Interviewer: The target is the nucleoside diphosphate kinase regulator from the PVC group: MKPRKLYVTQNDFERLQELLEGGGAVLNRDRKDLSALAEELKQATIVTPDSLPANVVTMNTRLRLMDLDTRQPFEMTVVFPQDADVDTGKVSIISPVGTAVLGYAEGDTIEWSVPAGTRRLQIEKILYQPEAAGDLHL

The starting design is a 69-residue minibinder: SYEEAYDKFKELWEILLKKAKNPNAYLLILDIEYFLDFIKENEGKLSEDDIEFIYEEIEEKVEKFLKKN

Predicted structure:
């Protein structure tokens, strides 16, 4: 699996850092995926929105994925927890699937561990990236 | 117990599998499958209170989804 490189705006860096480093016991104690994201955030490249690659999953990005094992396509928007809404496909960054996609790009495949083995979730397309669309205050 | 917590997550999973063609159900299915694996891989490291907390948050989302679907 390709290691992810985080490109974040200053605003998103500060919000994610507060969320991931100030979280409760469940966030910090038991979830290796969240701990890995927090560590990757410390090494993130802080960029202006104009410099951010348009094919990368950032906060408030809408993307289409394909489960390569079931051939099930699905969409999600990665959001901060206060904006989560199952009915519109808005997934909190601290949920497992939200944590898994941040910073990956179109064409990347994410390995998803389940009791039966490993699923492969491919990021098929970025449908909307706020930075690329000029929506800089999301 | 761990077995009881695992079975509760599995019950949610089975309910949502009946609606797996709904993309928003699929998002919940993925999170539940993650936590089924997480509980299995961390047996002995998690308190029952930790597992109950995770379960309650997911059950709330599933219940809200089922109410509208």
């Amino acid at each position: 699996m390709k290691p992810r490189k985080l490109y974040v705006t200053q605003n998103d860096f500060e919000r994610l850092q507060e969320l991931l480093e100030g979280g409760g016991a469940v966030l910090n104690r038991d979830r290796k995926d969240l701990s890995a994201l927090a560590e990757e955030l410390k090494q993130a490249t802080i960029v202006t929105p104009d410099s951010l690659p348009a094919n990368v999953v950032t906060m408030n990005t809408r993307l289409r994925l394909m489960d390569l094992d079931t051939r099930q396509p699905f969409e999600m928007t990665v959001v901060f927890p206060q904006d989560a809404d199952v009915d519109t496909g808005k997934v909190s960054i601290i949920s497992p699937v939200g944590t898994a996609v941040l910073g990956y790009a179109e064409g990347d495949t994410i390995e998803w561990s389940v009791p039966a083995g490993t699923r492969r979730l491919q990021i098929e397309k970025i449908l909307y990236q706020p930075e690329a669309a000029g929506d800089l205050h999301l | 117990s761990y077995e009881e917590a695992y079975d509760k997550f599995k019950e949610l999973w089975e309910i949502l599998l009946k609606k797996a063609k709904n993309p928003n159900a699929y998002l919940l299915i993925l999170d539940i499958e993650y936590f089924l694996d997480f509980i299995k891989e961390n047996e002995g490291k998690l308190s029952e209170d930790d597992i109950e907390f995770i379960y309650e948050e997911i059950e709330e989302k599933v219940e809200k989804f089922l109410k509208k679907n």

Where do they meet?

Designer: Binder helix 2 lies across target F74, M76, V91, P96 and W112, a largely hydrophobic surface with polar edges. Helix 3 reaches target loops around D30 and D87. All structures and effects here come from comparing computer predictions, with nothing measured.

Interviewer: What does L30V+F65W do?

Designer: That variant is predicted to bind worse. In helix 2, valine loses leucine's packing against target F74 and its backbone hydrogen bond to target W112, though it meets target V97 and R119. In helix 3, tryptophan keeps target V86 and adds a hydrogen bond to target D87. Shortening residue 30 may be the cost, but neither swap is isolated.

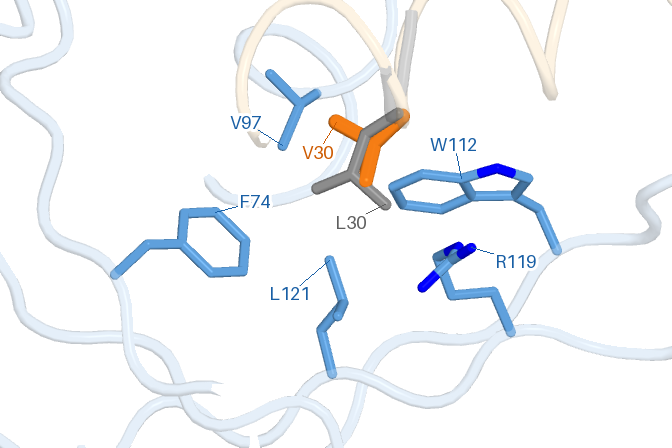
L30V is shown with the old side chain gray, the new one orange, and target F74, V97, W112, R119 and L121 blue. These views use one predicted model apiece and draw its polar contacts as dashes; only those that persist from model to model count as bonds in the text.

Interviewer: And A20S?

Designer: Predicted binding hardly moves. Either side chain only grazes target Q72 from this binder loop.

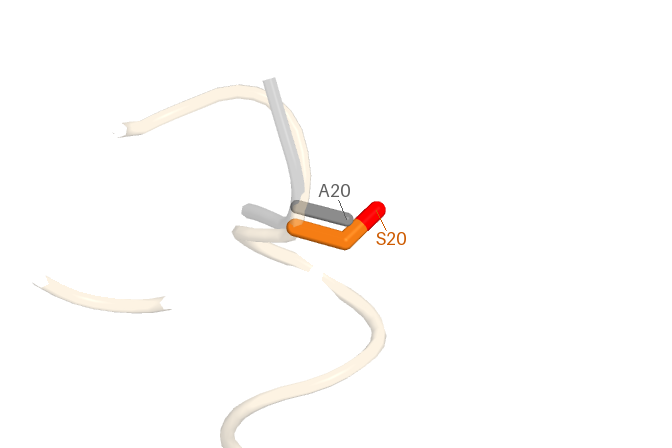
A20S is shown with no target residue near enough to draw.

Interviewer: What about L30I+D50N?

Designer: It is predicted to bind about as well. Isoleucine also loses the backbone bond but, unlike valine, still reaches target F74. In helix 3, asparagine trades a salt bridge with target R29 for hydrogen bonds to target N28 and D30. Gains and losses may cancel.

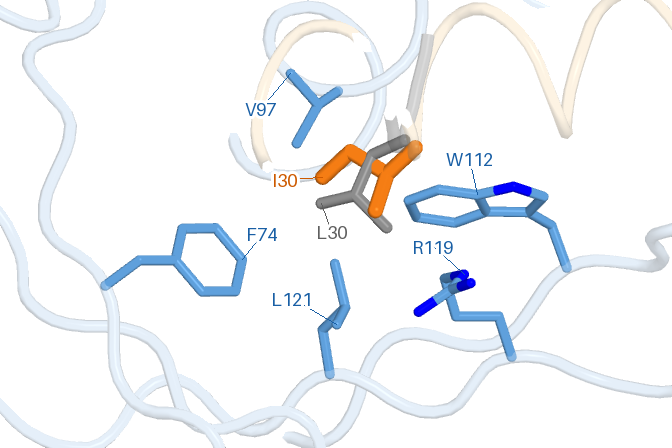
L30I sits among target F74, V97, W112, R119 and L121.

Interviewer: How does F35M+N69K fare?

Designer: The pair is predicted to bind worse. Methionine in helix 2 gives up phenylalanine's contact with target P96, and the terminal residue loses a faint touch on target D87. Aromatic rings stack well on proline, so F35M is the likelier cause.

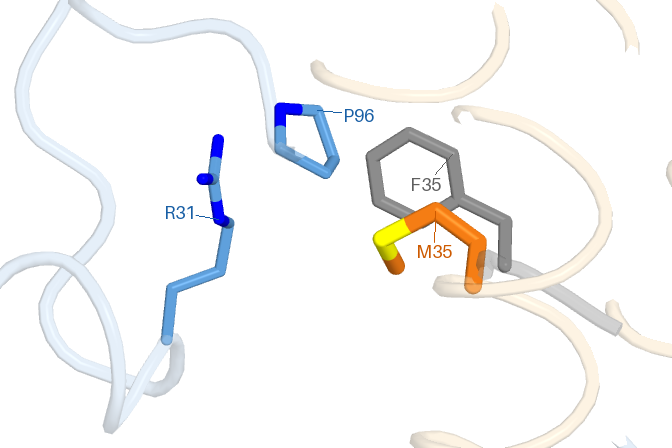
F35M appears with target R31 and P96.

Interviewer: What happens with K21L?

Designer: This variant is predicted to bind worse. Both loop residues merely brush target Q72, which explains little. Elsewhere, hydrogen bonds from binder Y26 to target T70 and binder L30 to target W112 disappear, suggesting an indirect effect.

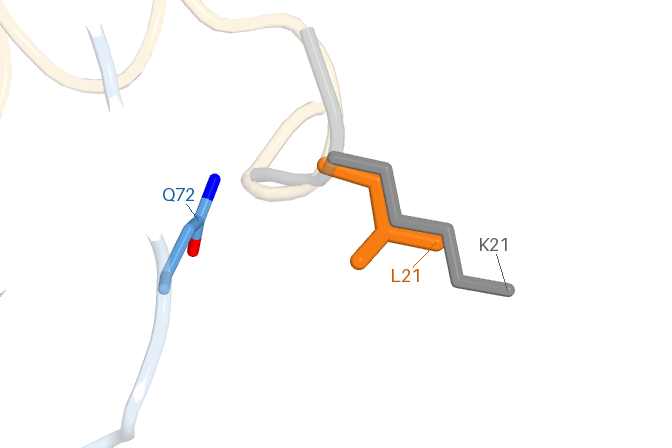
K21L is drawn beside target Q72.

Interviewer: And D37Q+D50I?

Designer: It is predicted to bind better, replacing the starting design as the running best. Glutamine in helix 2 keeps aspartate's packing against target S113, V114 and P115. Isoleucine sacrifices the salt bridge to target R29 but removes a negative charge near target D30. Less repulsion may help, though the earlier D50N variant removed that charge without a net gain, and neither swap can take sole credit.

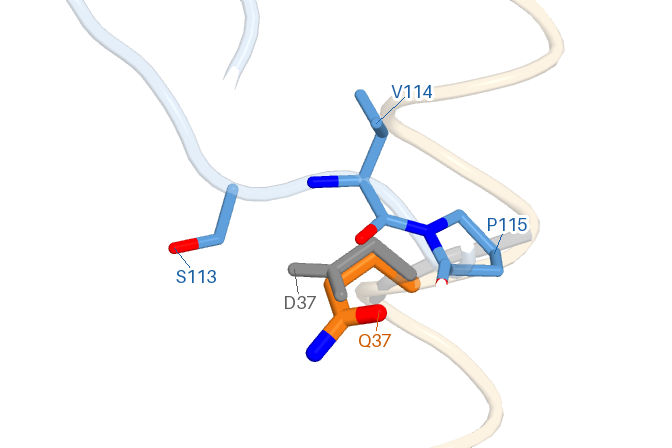
D37Q faces target S113, V114 and P115.

Interviewer: On that background, what does K40L do?

Designer: Predicted binding stays level. Leucine in helix 2 rests against target P115, which lysine scarcely reached, while binder Y26 loses its bond to target T70. The swap is not kept.

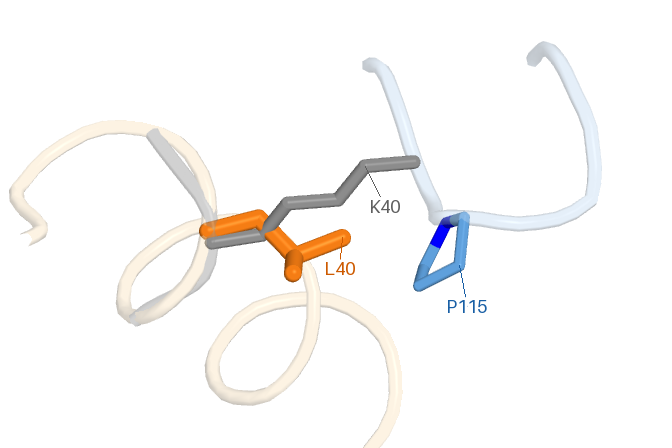
K40L lies next to target P115.

Interviewer: How about Y26Q+K61L?

Designer: Little change in binding is predicted. Tyrosine in helix 2 hydrogen-bonds to target D67, T70 and R119; glutamine bonds to target Q72 instead and still lies against target F74. Residue 61, in helix 3, skims target V86 either way. The tyrosine's polar network may matter less than it appears to.

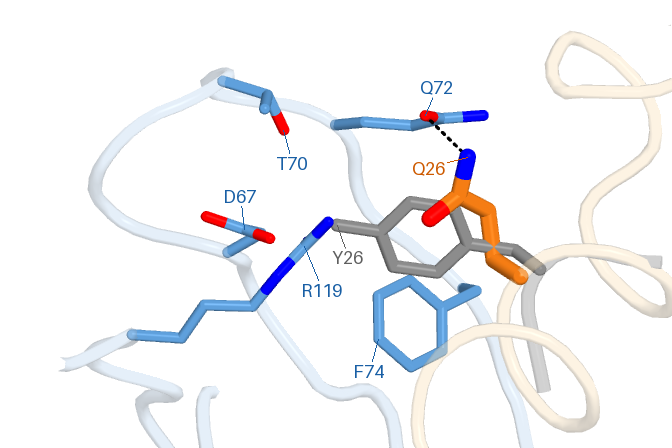
Y26Q is shown with target D67, T70, Q72, F74 and R119.

Interviewer: What comes of F38I+K68Q?

Designer: That design is predicted to bind worse. Isoleucine in helix 2 loses the ring's packing against target D30 and R31. Glutamine in helix 3 still touches target D87 but, being neutral, forms no salt bridge. Either loss could contribute.

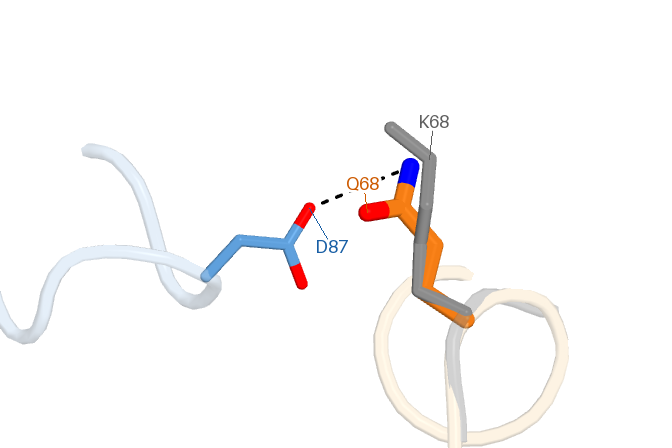
K68Q appears beside target D87.

Interviewer: And D31I+K61L?

Designer: With those swaps, it is predicted to bind worse. In helix 2, isoleucine keeps contact with target P96 but cannot reproduce aspartate's hydrogen bond to the backbone of target V97. Binder L61 now meets target V86, while binder F65 loses it. Leaving a backbone group without its partner is a plausible cost, though unproven.

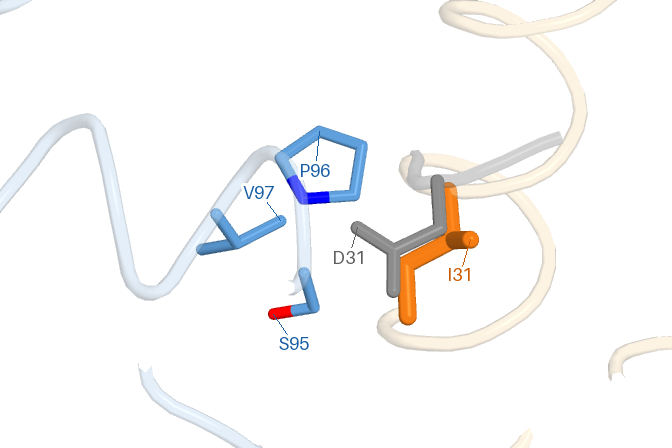
D31I is drawn with target S95, P96 and V97.

Interviewer: What does Y34A do?

Designer: The alanine variant is predicted to bind worse. From helix 2, tyrosine hydrogen-bonds to target D33 and nestles against target D33, P96 and W112. Alanine reaches only the proline, so the ring's bulk, its hydroxyl or both probably matter.

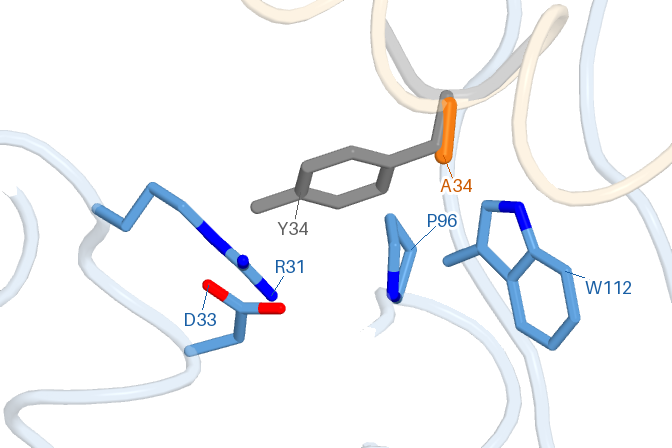
Y34A is shown among target R31, D33, P96 and W112.

Interviewer: How does K64Q fare?

Designer: This one is predicted to bind better and becomes the running best. Glutamine in helix 3 preserves lysine's packing against target V86 and adds a hydrogen bond to target D87. Its shorter side chain may place a donor more suitably for that loop.

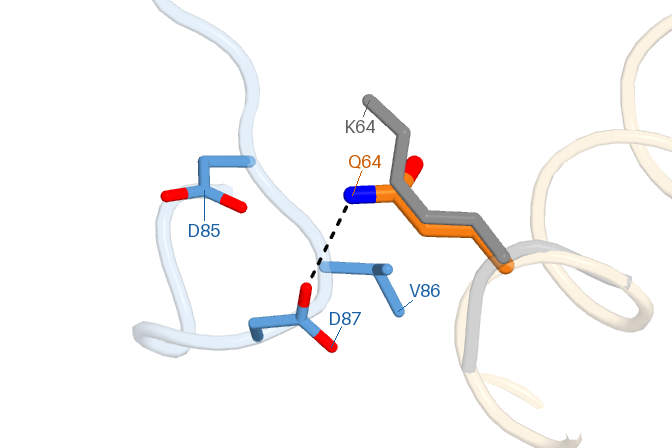
K64Q faces target D85, V86 and D87.

Interviewer: And Y26M?

Designer: Predicted binding is much the same, so tyrosine stays. Methionine drops tyrosine's hydrogen bonds but still covers target Q72 and F74, as glutamine did, suggesting that packing suffices. Binder Q64 also loses its contacts, which cautions against leaning too hard on its new bond as an explanation.

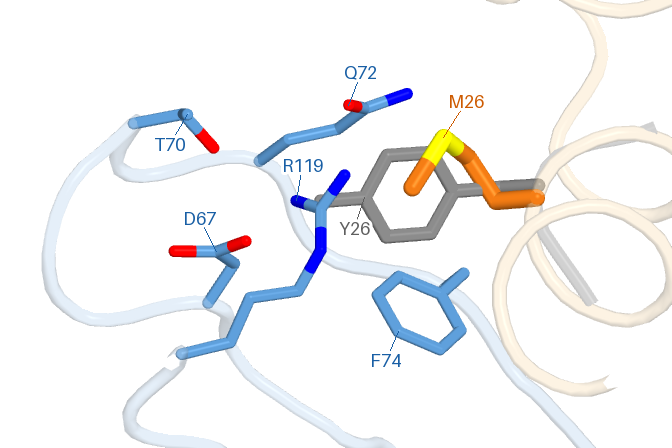
Y26M appears with target D67, T70, Q72, F74 and R119.

Interviewer: What about A20M+F35L?

Designer: The combination is predicted to bind worse. Binder residue 20 keeps the backbone bond it now makes to target Q72, and leucine still meets target P96, so local contacts don't explain it. Elsewhere, binder Y26 and Q64 lose bonds to target T70 and D87, respectively. Losing the aromatic ring may again matter.

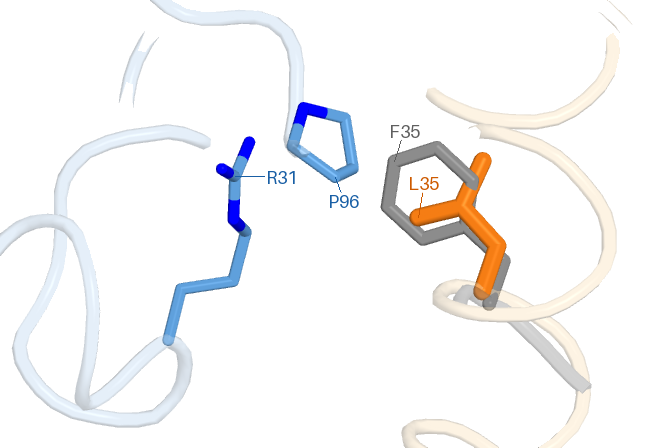
F35L is drawn with target R31 and P96.

Interviewer: What happens with K68S?

Designer: No real difference in binding is predicted, and lysine remains. In this running best, lysine touches target D87 without a salt bridge, so serine's hydrogen bond to that residue may be a fair exchange.

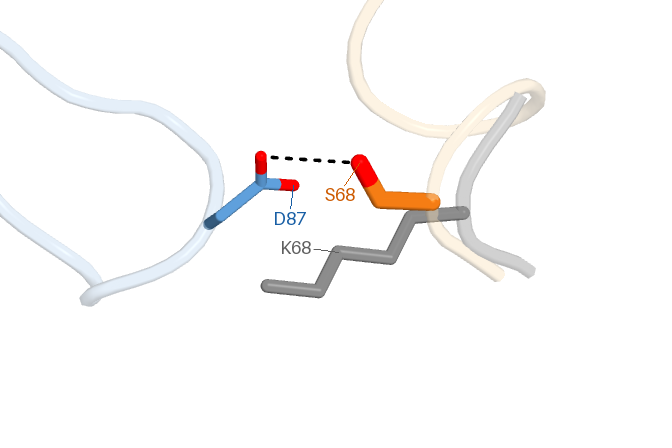
K68S lies beside target D87.

Interviewer: And P23S+S47D?

Designer: The variant is predicted to bind better, and both swaps are kept. Early in helix 2, serine retains proline's packing against target F74 and adds a hydrogen bond to the backbone of target E75, in a strand. Loop residue 47 has no lasting target contact before or after. That points toward P23S, though an indirect contribution from S47D is possible.

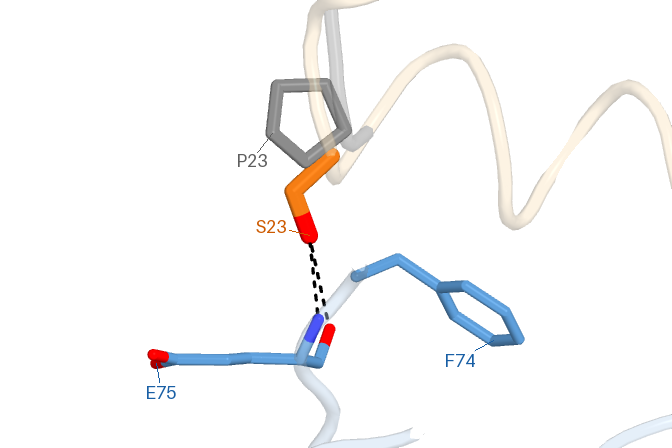
P23S is shown with target F74 and E75.

Interviewer: Which design is best overall?

Designer: The one carrying P23S+D37Q+S47D+D50I+K64Q, which has a confidently modelled interface and is predicted to bind far better than the start: SYEEAYDKFKELWEILLKKAKNSNAYLLILDIEYFLQFIKENEGKLDEDIIEFIYEEIEEKVEQFLKKN

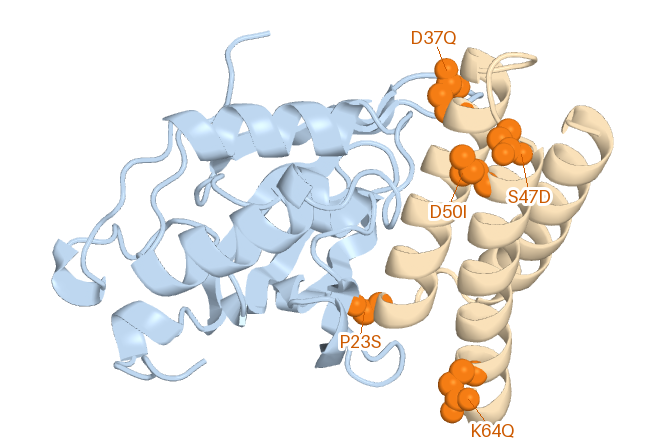
The whole final complex shows the target pale blue, the binder pale orange, and side chains changed from the start as orange spheres.

Interviewer: So what does this target want from a binder?

Designer: The predictions favor a helix with hydrophobic L27 and L30 covering the patch around target F74 and W112. Isoleucine appears tolerable at binder position 30, and position 26 accepts varied side chains that maintain packing. They favor aromatics at binder positions 34, 35 and 38, along target P96 and D30 to D33, although only Y34 was changed alone.

Around that core, they favor polar groups that meet target backbone, as binder S23, N24 and D31 do, plus glutamine at 64 beside target D87 and, taken together, neutral residues at 37 and 50. They argue against alanine at binder position 34 and leucine at 21 and, less certainly, against valine at 30, a hydrophobic residue at 31, or removing the rings at 35 and 38.